# A nanobody against an ArsR-type helix-turn-helix protein

Target, an HTH arsR-type domain-containing protein from Rhodobacterales: MKHESHSPEDVDVFASQFAALGSEHRLSVLRTLVRAGPEGLSIGALGERCGITGSTLTHHMKILAAAGLVTQEKQGRSIICVAAEMDVMRALSDYLLSECCADCPTEKDADHG

Starting nanobody: EVQLVESGGGLVQPGRSLTLSCAASGFPLFLRPTGWYRQAPGKQRELVAAIWQKITEYIDSVRGRFTISRDNAKNSIYLQMNSLRPEDTALYYCARGKTASIYSEDYDYWGQGTQVTVSS

Here is the predicted structure of the unmutated complex.
């Protein structure tokens, strides 16, 4: 009775993530946090690194967090911003790349770059 | 096919410890928040603990006694329950968040539950 079907939940997650990254500001914010590593940055330090501060940064962080690309955590009086785990970033990029040329007529040309 | 299978429940004495496990299949756990709910007889289902990335949240009555954790390699989450009390007696469910927000109460897949009974 089992029927193999695609699960739309993972596509929904990836679509939300790509939509959230459709902004030069949000790309810059995410890359800044990825470069900072698992310790993250305070929201003030993130703003200084990105050149995006105040309510504009808060707005972008909300969008990225809703897509699951960043988290924010209170640590004492500070809010620490952290990029999502690398497995998340890998899964997003792999969604686009993992089936490169699966329907390509000749595999010997898949490497043309 | 998304599946969540809980295990590790049982009968234990007050003050003792128990570890619940939830094995997930059909999706990678790191893509979504997950958590533990419980339902005691005659009561409404309540969130106990949730995890997303390195963020964890707990209800006040279990904070400091329960610890949620995740193992991406085994695609499993765990609930370490210490200093158990009779009030912790409930059917415990593993659940998956529909969105990427740990604060959303929108959960779309549930296990069948594992019974925890704390009594003398």
């Amino acid at each position: 009775m089992k029927h193999e079907s695609h699960s739309p939940e993972d596509v929904d997650v990836f679509a939300s993530q790509f939509a959230a990254l459709g902004s030069e500001h949000r790309l810059s914010v995410l890359r800044t946090l990825v470069r900072a590593g698992p310790e993250g940055l305070s929201i003030g330090a993130l703003g200084e690194r990105c050149g995006i501060t105040g309510s504009t940064l808060t707005h972008h962080m909300k969008i990225l967090a809703a897509a699951g690309l960043v988290t924010q955590e209170k640590q004492g009086r500070s809010i620490i911003c952290v990029a999502a785990e690398m497995d998340v970033m890998r899964a997003l990029s792999d969604y686009l790349l993992s089936e490169c040329c699966a329907d390509c007529p000749t595999e010997k040309d898949a490497d043309h770059g | 096919e998304v599946q969540l299978v809980e295990s590790g429940g049982g009968l234990v004495q007050p003050g003792r410890s128990l570890t619940l496990s939830c094995a997930a299949s059909g999706f990678p756990l790191f893509l979504r928040p997950t958590g533990w709910y419980r339902q005691a007889p005659g009561k409404q289902r309540e969130l106990v603990a949730a995890i997303w990335q390195k963020i964890t949240e707990y209800i006040d009555s279990v904070r400091g006694r329960f610890t949620i954790s995740r193992d991406n390699a085994k695609n499993s989450i765990y609930l370490q329950m210490n200093s158990l009390r009779p009030e912790d007696t409930a059917l415990y469910y593993c659940a998956r968040g529909k969105t990427a927000s740990i604060y959303s109460e929108d959960y779309d897949y549930w296990g069948q539950g594992t019974q925890v009974t704390v009594s003398s």

The site had two main parts. One was a target helix carrying acidic Glu9 and Asp10 beside hydrophobic Val13 and Phe14, met by the binder's CDR1 and CDR3. The other ran from target Pro38, Gly68 and Thr71, under CDR2, past Glu85 to Asp87, Val88 and Ala91, under CDR1.

Numbering is sequential along each chain and follows no antibody scheme. All structures and binding changes here were computed from predicted interfaces, not measured. Each candidate was made from the baseline, the best design so far, and compared with it. Mutations always refer to the binder.

## CDR2 and the CDR3 flank

The first candidate was Trp52→Phe + Ile55→Gln. Trp52 had rested on target Gly68, and Ile55 on target Thr71. This binder was predicted to bind about as avidly as the baseline, which stayed in place. Both new side chains kept the same partners, suggesting that a smaller ring could cover the glycine and a polar chain could lie against the threonine.

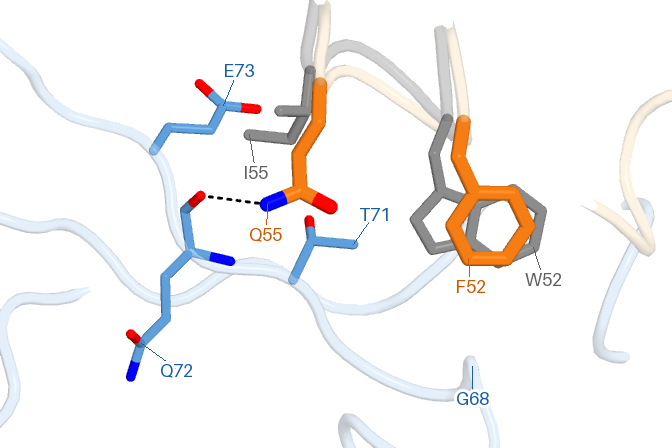
Trp52→Phe + Ile55→Gln near target Gly68 and Thr71, with old side chains gray, new ones orange and target residues blue. Each close-up shows one of several predicted models, with close polar atoms joined by dashes; the text counts only contacts that most of the models share.

Trp52→His + Gln53→Arg changed the ring over target Gly68 along with a glutamine that lay against target Thr71, Ala84 and Glu85 and hydrogen-bonded to the Glu85 backbone. With these mutations engineered in, the target was expected to find the binder a looser partner. The complex could not be modelled reliably, so no contacts explained the loss or assigned it to either mutation.

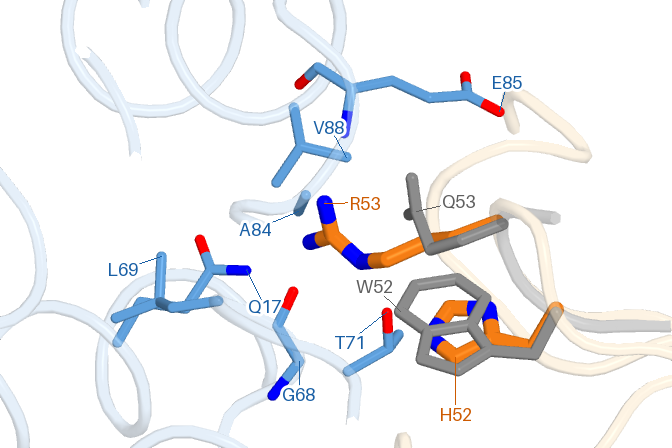
Trp52→His + Gln53→Arg laid onto the baseline's pose, near target Gly68, Thr71, Ala84 and Glu85.

In Lys54→Arg + Ser101→Asp, the lysine had hydrogen-bonded to the backbone of target Pro38, while the serine had no persistent partner. The model indicated improved binding, and the pair entered the baseline. Arg54 kept the bond and also leaned on the proline, Asp101 stayed free, and binder Arg32 lost its salt bridge to target Asp10. The broad guanidinium group may have covered the loop better, though the two mutations were not separated.

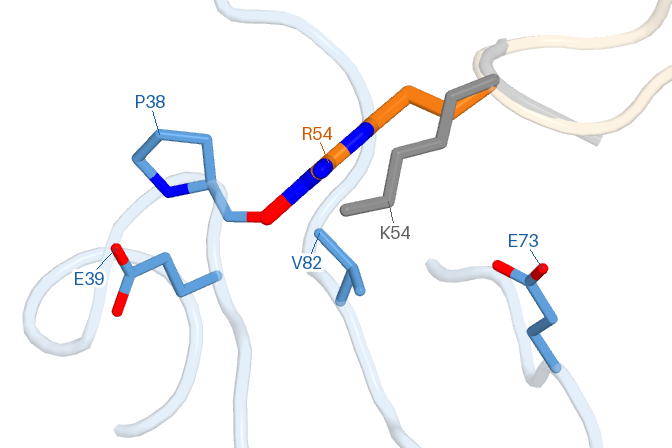
Lys54→Arg near target Pro38, Glu39, Glu73 and Val82.

Tyr109→His replaced a CDR3 tyrosine that lay against target Glu9 and hydrogen-bonded to it. Predicted binding went down. His109 made no lasting contact, probably because it was too short to reach the carboxylate. Binder Leu31 and Arg32 regained contact with target Asp10, evidently without making up the difference.

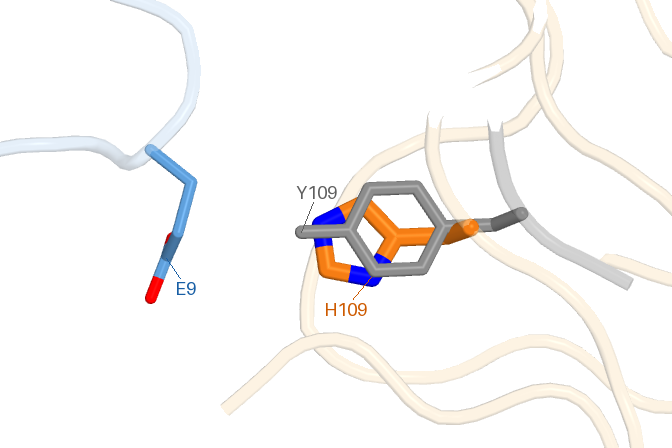
Tyr109→His beside target Glu9.

Lys54's successor was changed next by Arg54→Ala, which replaced the side chain that touched target Pro38 and bonded to its backbone. The alanine form was predicted to grip the target less tightly. Ala54 only grazed target Glu85, although binder Ile55 picked up target Glu73. Reaching the Pro38 loop seemed to require a long hydrogen-bond donor, such as lysine or arginine.

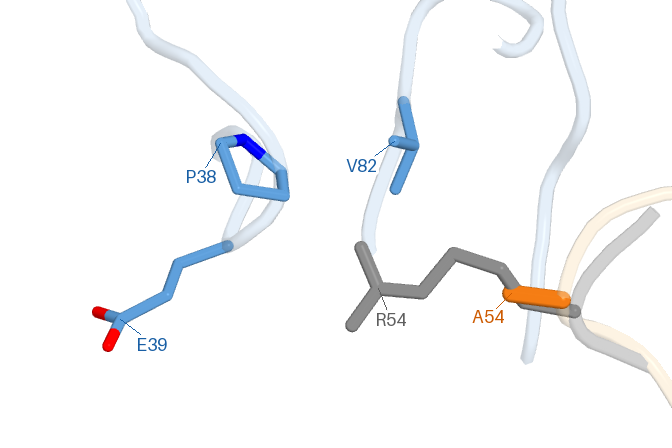
Arg54→Ala near target Pro38, Glu39 and Val82.

## CDR1 and the target helices

Pro28→Ser changed a proline that sat against target Ser5. With serine adopted, the model held the target far more tightly, and this became the baseline. Ser28 hydrogen-bonded to target Asp10 through both backbone and side chain. Proline has neither an amide hydrogen nor a hydroxyl to offer a carboxylate, which probably explained much of the gain. The surroundings also shifted: binder Val2 and Phe27 settled against target Glu9 as Tyr109 let go of it, binder Leu31 met Asp10, and binder Arg54 lost its packing against Pro38.

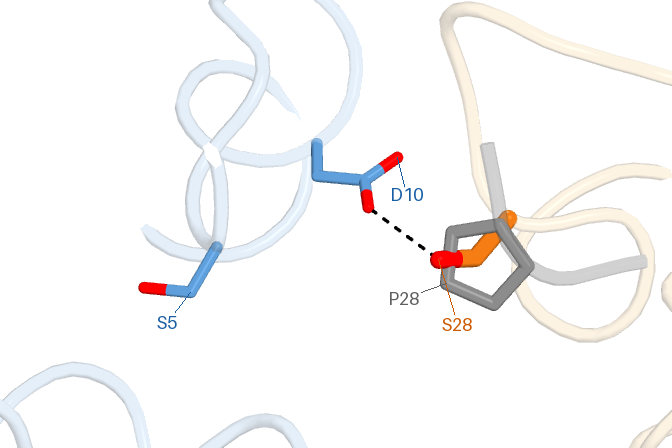
Pro28→Ser near target Ser5 and Asp10.

Ser28→Thr + Glu57→Asn altered the serine bonded to target Asp10 and a CDR2 glutamate with no regular contact. This binder was expected to bind more avidly than the baseline, and both mutations were carried forward. Thr28 bonded just as serine had, Asn57 remained unengaged, and binder Arg32 came off target Val13. The contacts did not explain the gain. Threonine's branch might have steadied the loop, or shedding a negative charge might have suited this acidic site.

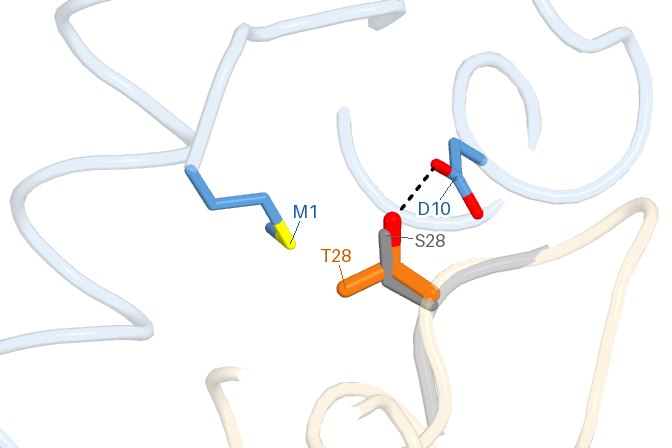
Ser28→Thr near target Met1 and Asp10.

Phe30→Lys + Arg96→Asn involved both parts of the site. Phe30 had covered target Asp87, Val88 and Ala91, and Arg96 had formed a salt bridge with target Glu9. The prediction made this binder a far looser partner. Lys30 paired with Asp87 but left the hydrophobic residues, and Asn96 held nothing steadily. Among other shifts, binder Leu31 lost target Val88 and binder Asn72 lost its bond to target Glu85. The new salt bridge apparently could not repay the combined losses.

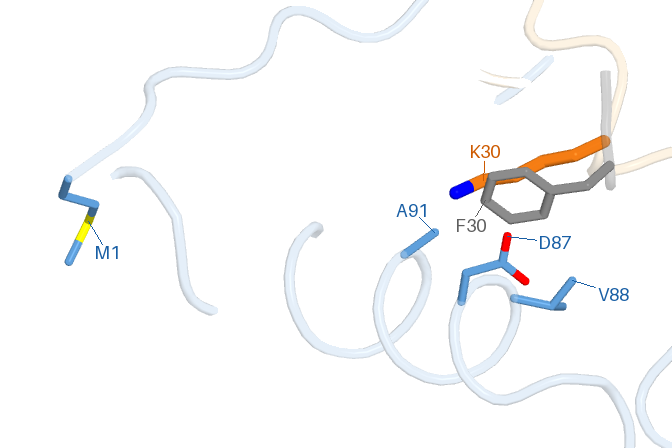
Phe30→Lys near target Asp87, Val88 and Ala91.

In Thr28→Ser + Arg32→Gln, the threonine had bonded to target Asp10, while the arginine by now held target Glu9 through a salt bridge and a hydrogen bond to its backbone. The model reported severely impaired binding. Ser28 preserved the Asp10 bonds, but Gln32 merely brushed target Val13. Losing arginine's charge and reach was the likelier cause, although the return to serine could have contributed.

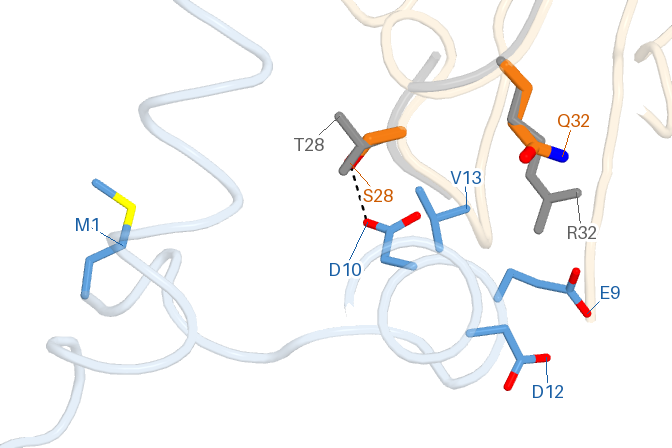
Thr28→Ser + Arg32→Gln near target Glu9, Asp10 and Val13.

Phe30→His + Trp52→Ser exchanged the ring on target Asp87, Val88 and Ala91 and the ring on target Gly68. Computed binding fell. His30 retained only Asp87, and Ser52 had no stable partner. Binder Arg32 and Ala100 gained contact with target Val13, and Ala100 with target Ala67 as well. Reduced nonpolar coverage at either mutated position, or both, plausibly outweighed these additions.

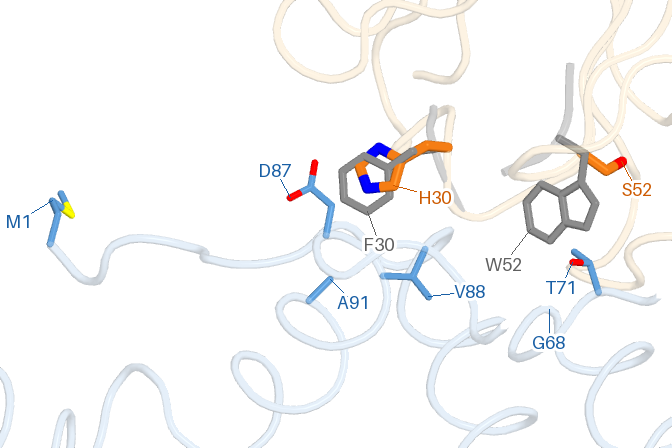
Phe30→His + Trp52→Ser near target Gly68, Asp87, Val88 and Ala91.

Leu31→Asp + Arg32→Lys changed a leucine nestled among target Asp10, Val13, Phe14 and Val88, plus the arginine on target Glu9. This form was predicted to grip far less tightly. No dependable binding geometry emerged, so any reason was conjecture. A carboxylate would be costly in a largely hydrophobic hollow beside Asp10, and lysine might not reproduce arginine's hydrogen bonding.

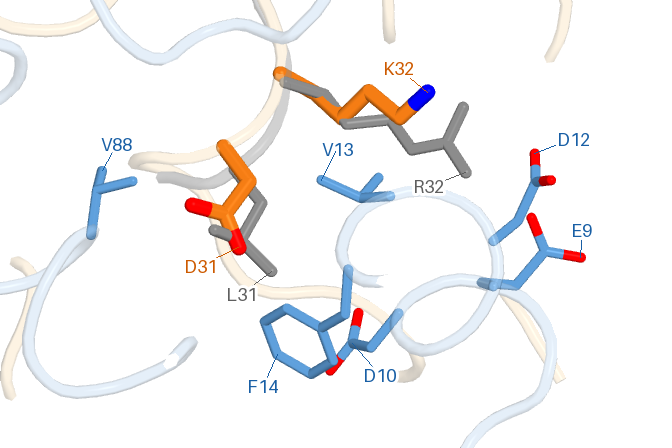
Leu31→Asp + Arg32→Lys laid onto the baseline's pose, near target Glu9, Asp10, Val13, Phe14 and Val88.

Thr28→Gly revisited the residue whose backbone and hydroxyl both engaged target Asp10. Were it adopted, the target was expected to be held more weakly. Gly28 kept only the backbone bond, while binder Arg32 gained contact with target Val13. The hydroxyl therefore seemed to matter, though glycine's flexibility could also have loosened the loop.

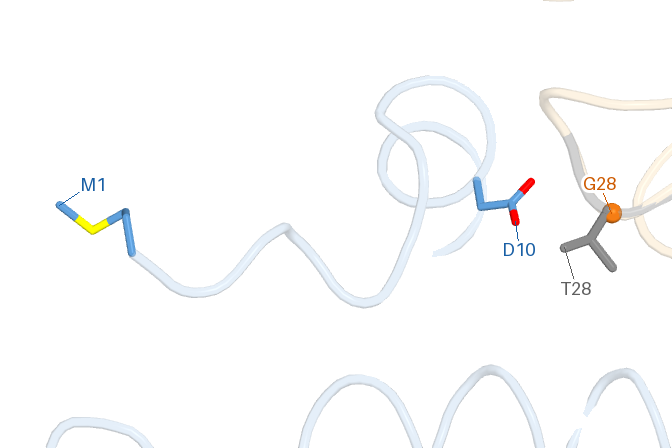
Thr28→Gly near target Met1 and Asp10.

## CDR2 along the target strands

Ile55→Gln, now on its own, replaced an isoleucine lying across target Thr71 and Glu73. The binder was predicted to bind about as avidly as the baseline, which kept isoleucine. Gln55 stayed on Thr71 and traded the Glu73 contact for a hydrogen bond to the backbone of target Gln72, apparently an even exchange. This also suggested that Trp52→Phe had been roughly neutral in the first candidate.

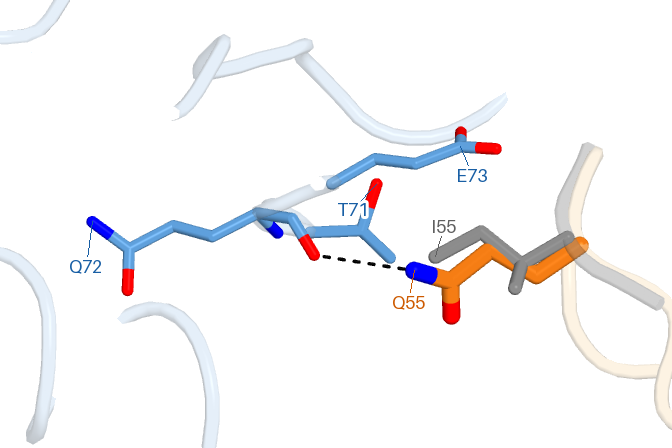
Ile55→Gln near target Thr71, Gln72 and Glu73.

Gln53→Arg was also tried singly. The glutamine had fitted against target Thr71 and Ala84 and bonded to the Glu85 backbone. With arginine engineered in, the modelled target found a much looser partner. Arg53 kept the packing but bonded to the backbone of target Ala83 instead, while binder Arg54 lost its own Ala83 bond and its contact with Glu85. The longer side chain appeared to displace its neighbour, so added positive charge was no sure benefit even beside acidic residues.

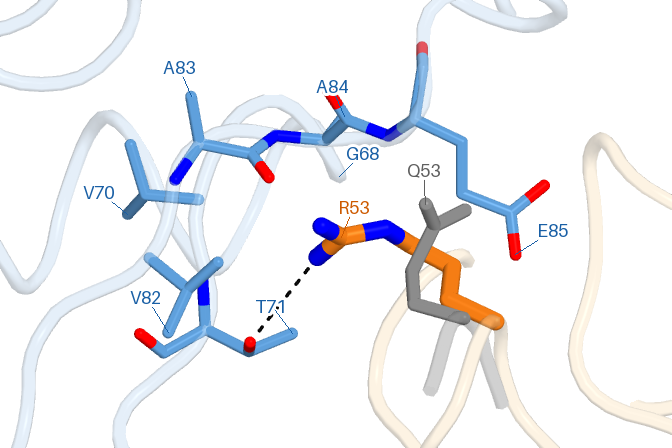
Gln53→Arg near target Thr71, Ala83, Ala84 and Glu85.

Trp52→Tyr + Tyr103→Arg changed the ring on target Gly68 and a CDR3 tyrosine without a consistent contact. The model returned impaired binding. Tyr52 only skimmed Gly68, and Arg103 found no partner. Binder Gln53 gained a bond to the Gly68 backbone, while binder Asn72 lost its bond to target Glu85. Since phenylalanine had seemed acceptable, tyrosine's hydroxyl may have fitted poorly, but an effect of Arg103 could not be excluded.

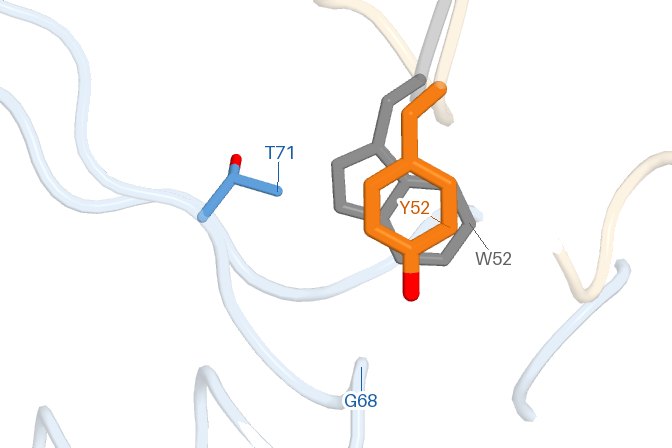
Trp52→Tyr near target Gly68 and Thr71.

## CDR3 beside the acidic helix

Tyr109→Lys replaced a tyrosine that, in this baseline, scarcely reached target Glu9. Predicted binding stayed about level, and the baseline was retained. Lys109 formed no lasting contact despite its charge. The position had probably mattered while tyrosine bonded to Glu9, as when histidine was tried, and mattered less once Pro28→Ser had rearranged that region.

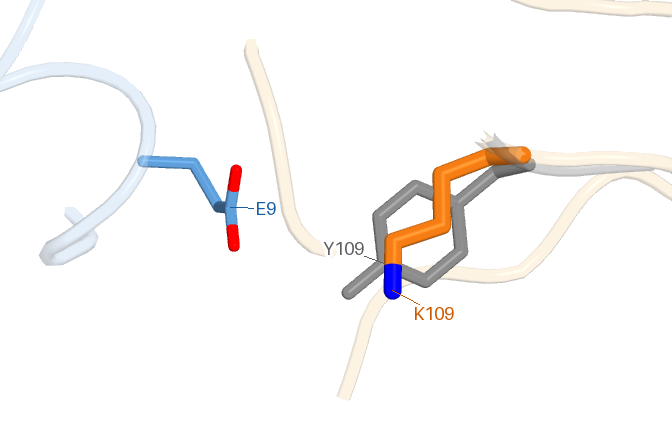
Tyr109→Lys beside target Glu9.

## The whole interface

The best design overall carried Pro28→Thr + Lys54→Arg + Glu57→Asn + Ser101→Asp. It was predicted to bind far better than the start, with a confidently modelled interface.

Its sequence: EVQLVESGGGLVQPGRSLTLSCAASGFTLFLRPTGWYRQAPGKQRELVAAIWQRITNYIDSVRGRFTISRDNAKNSIYLQMNSLRPEDTALYYCARGKTADIYSEDYDYWGQGTQVTVSS

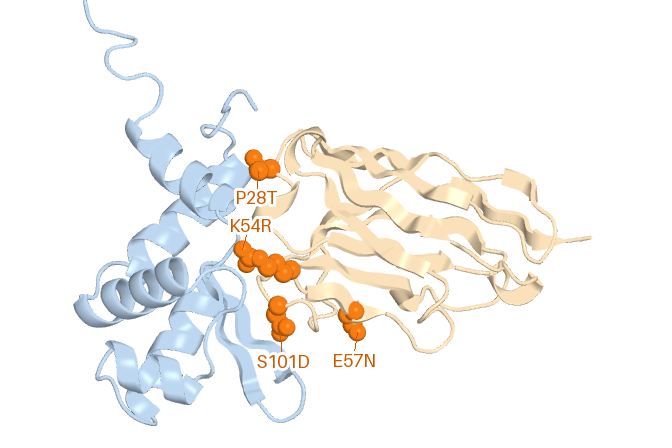
The final complex, with the target pale blue, the binder pale orange and side chains that differ from the start as orange spheres.

The predictions favored a CDR1 that met both the charged and the hydrophobic parts of the site. Binder position 28 did best with a free backbone amide and a small hydroxyl side chain for target Asp10. Phe30 and Leu31 supplied nonpolar cover for target Val13, Phe14, Val88 and Ala91, while binder Arg32 and Arg96 paired with target Glu9. The evidence for those four binder residues came only from double mutations.

In CDR2, the model preferred tryptophan or phenylalanine at 52, glutamine at 53 and a long donor such as arginine at 54. Position 55 accepted isoleucine or glutamine. Framework Arg70 and Asn72 engaged target Glu85 but were never varied, and the separate value of binder Asn57 and Asp101 remained unknown.

The predictions argued against proline or glycine at 28, arginine at 53 and alanine at 54. More tentatively, they disfavored polar or charged replacements at 30 and 31, histidine, serine or tyrosine at 52, and giving up the arginines that faced target Glu9.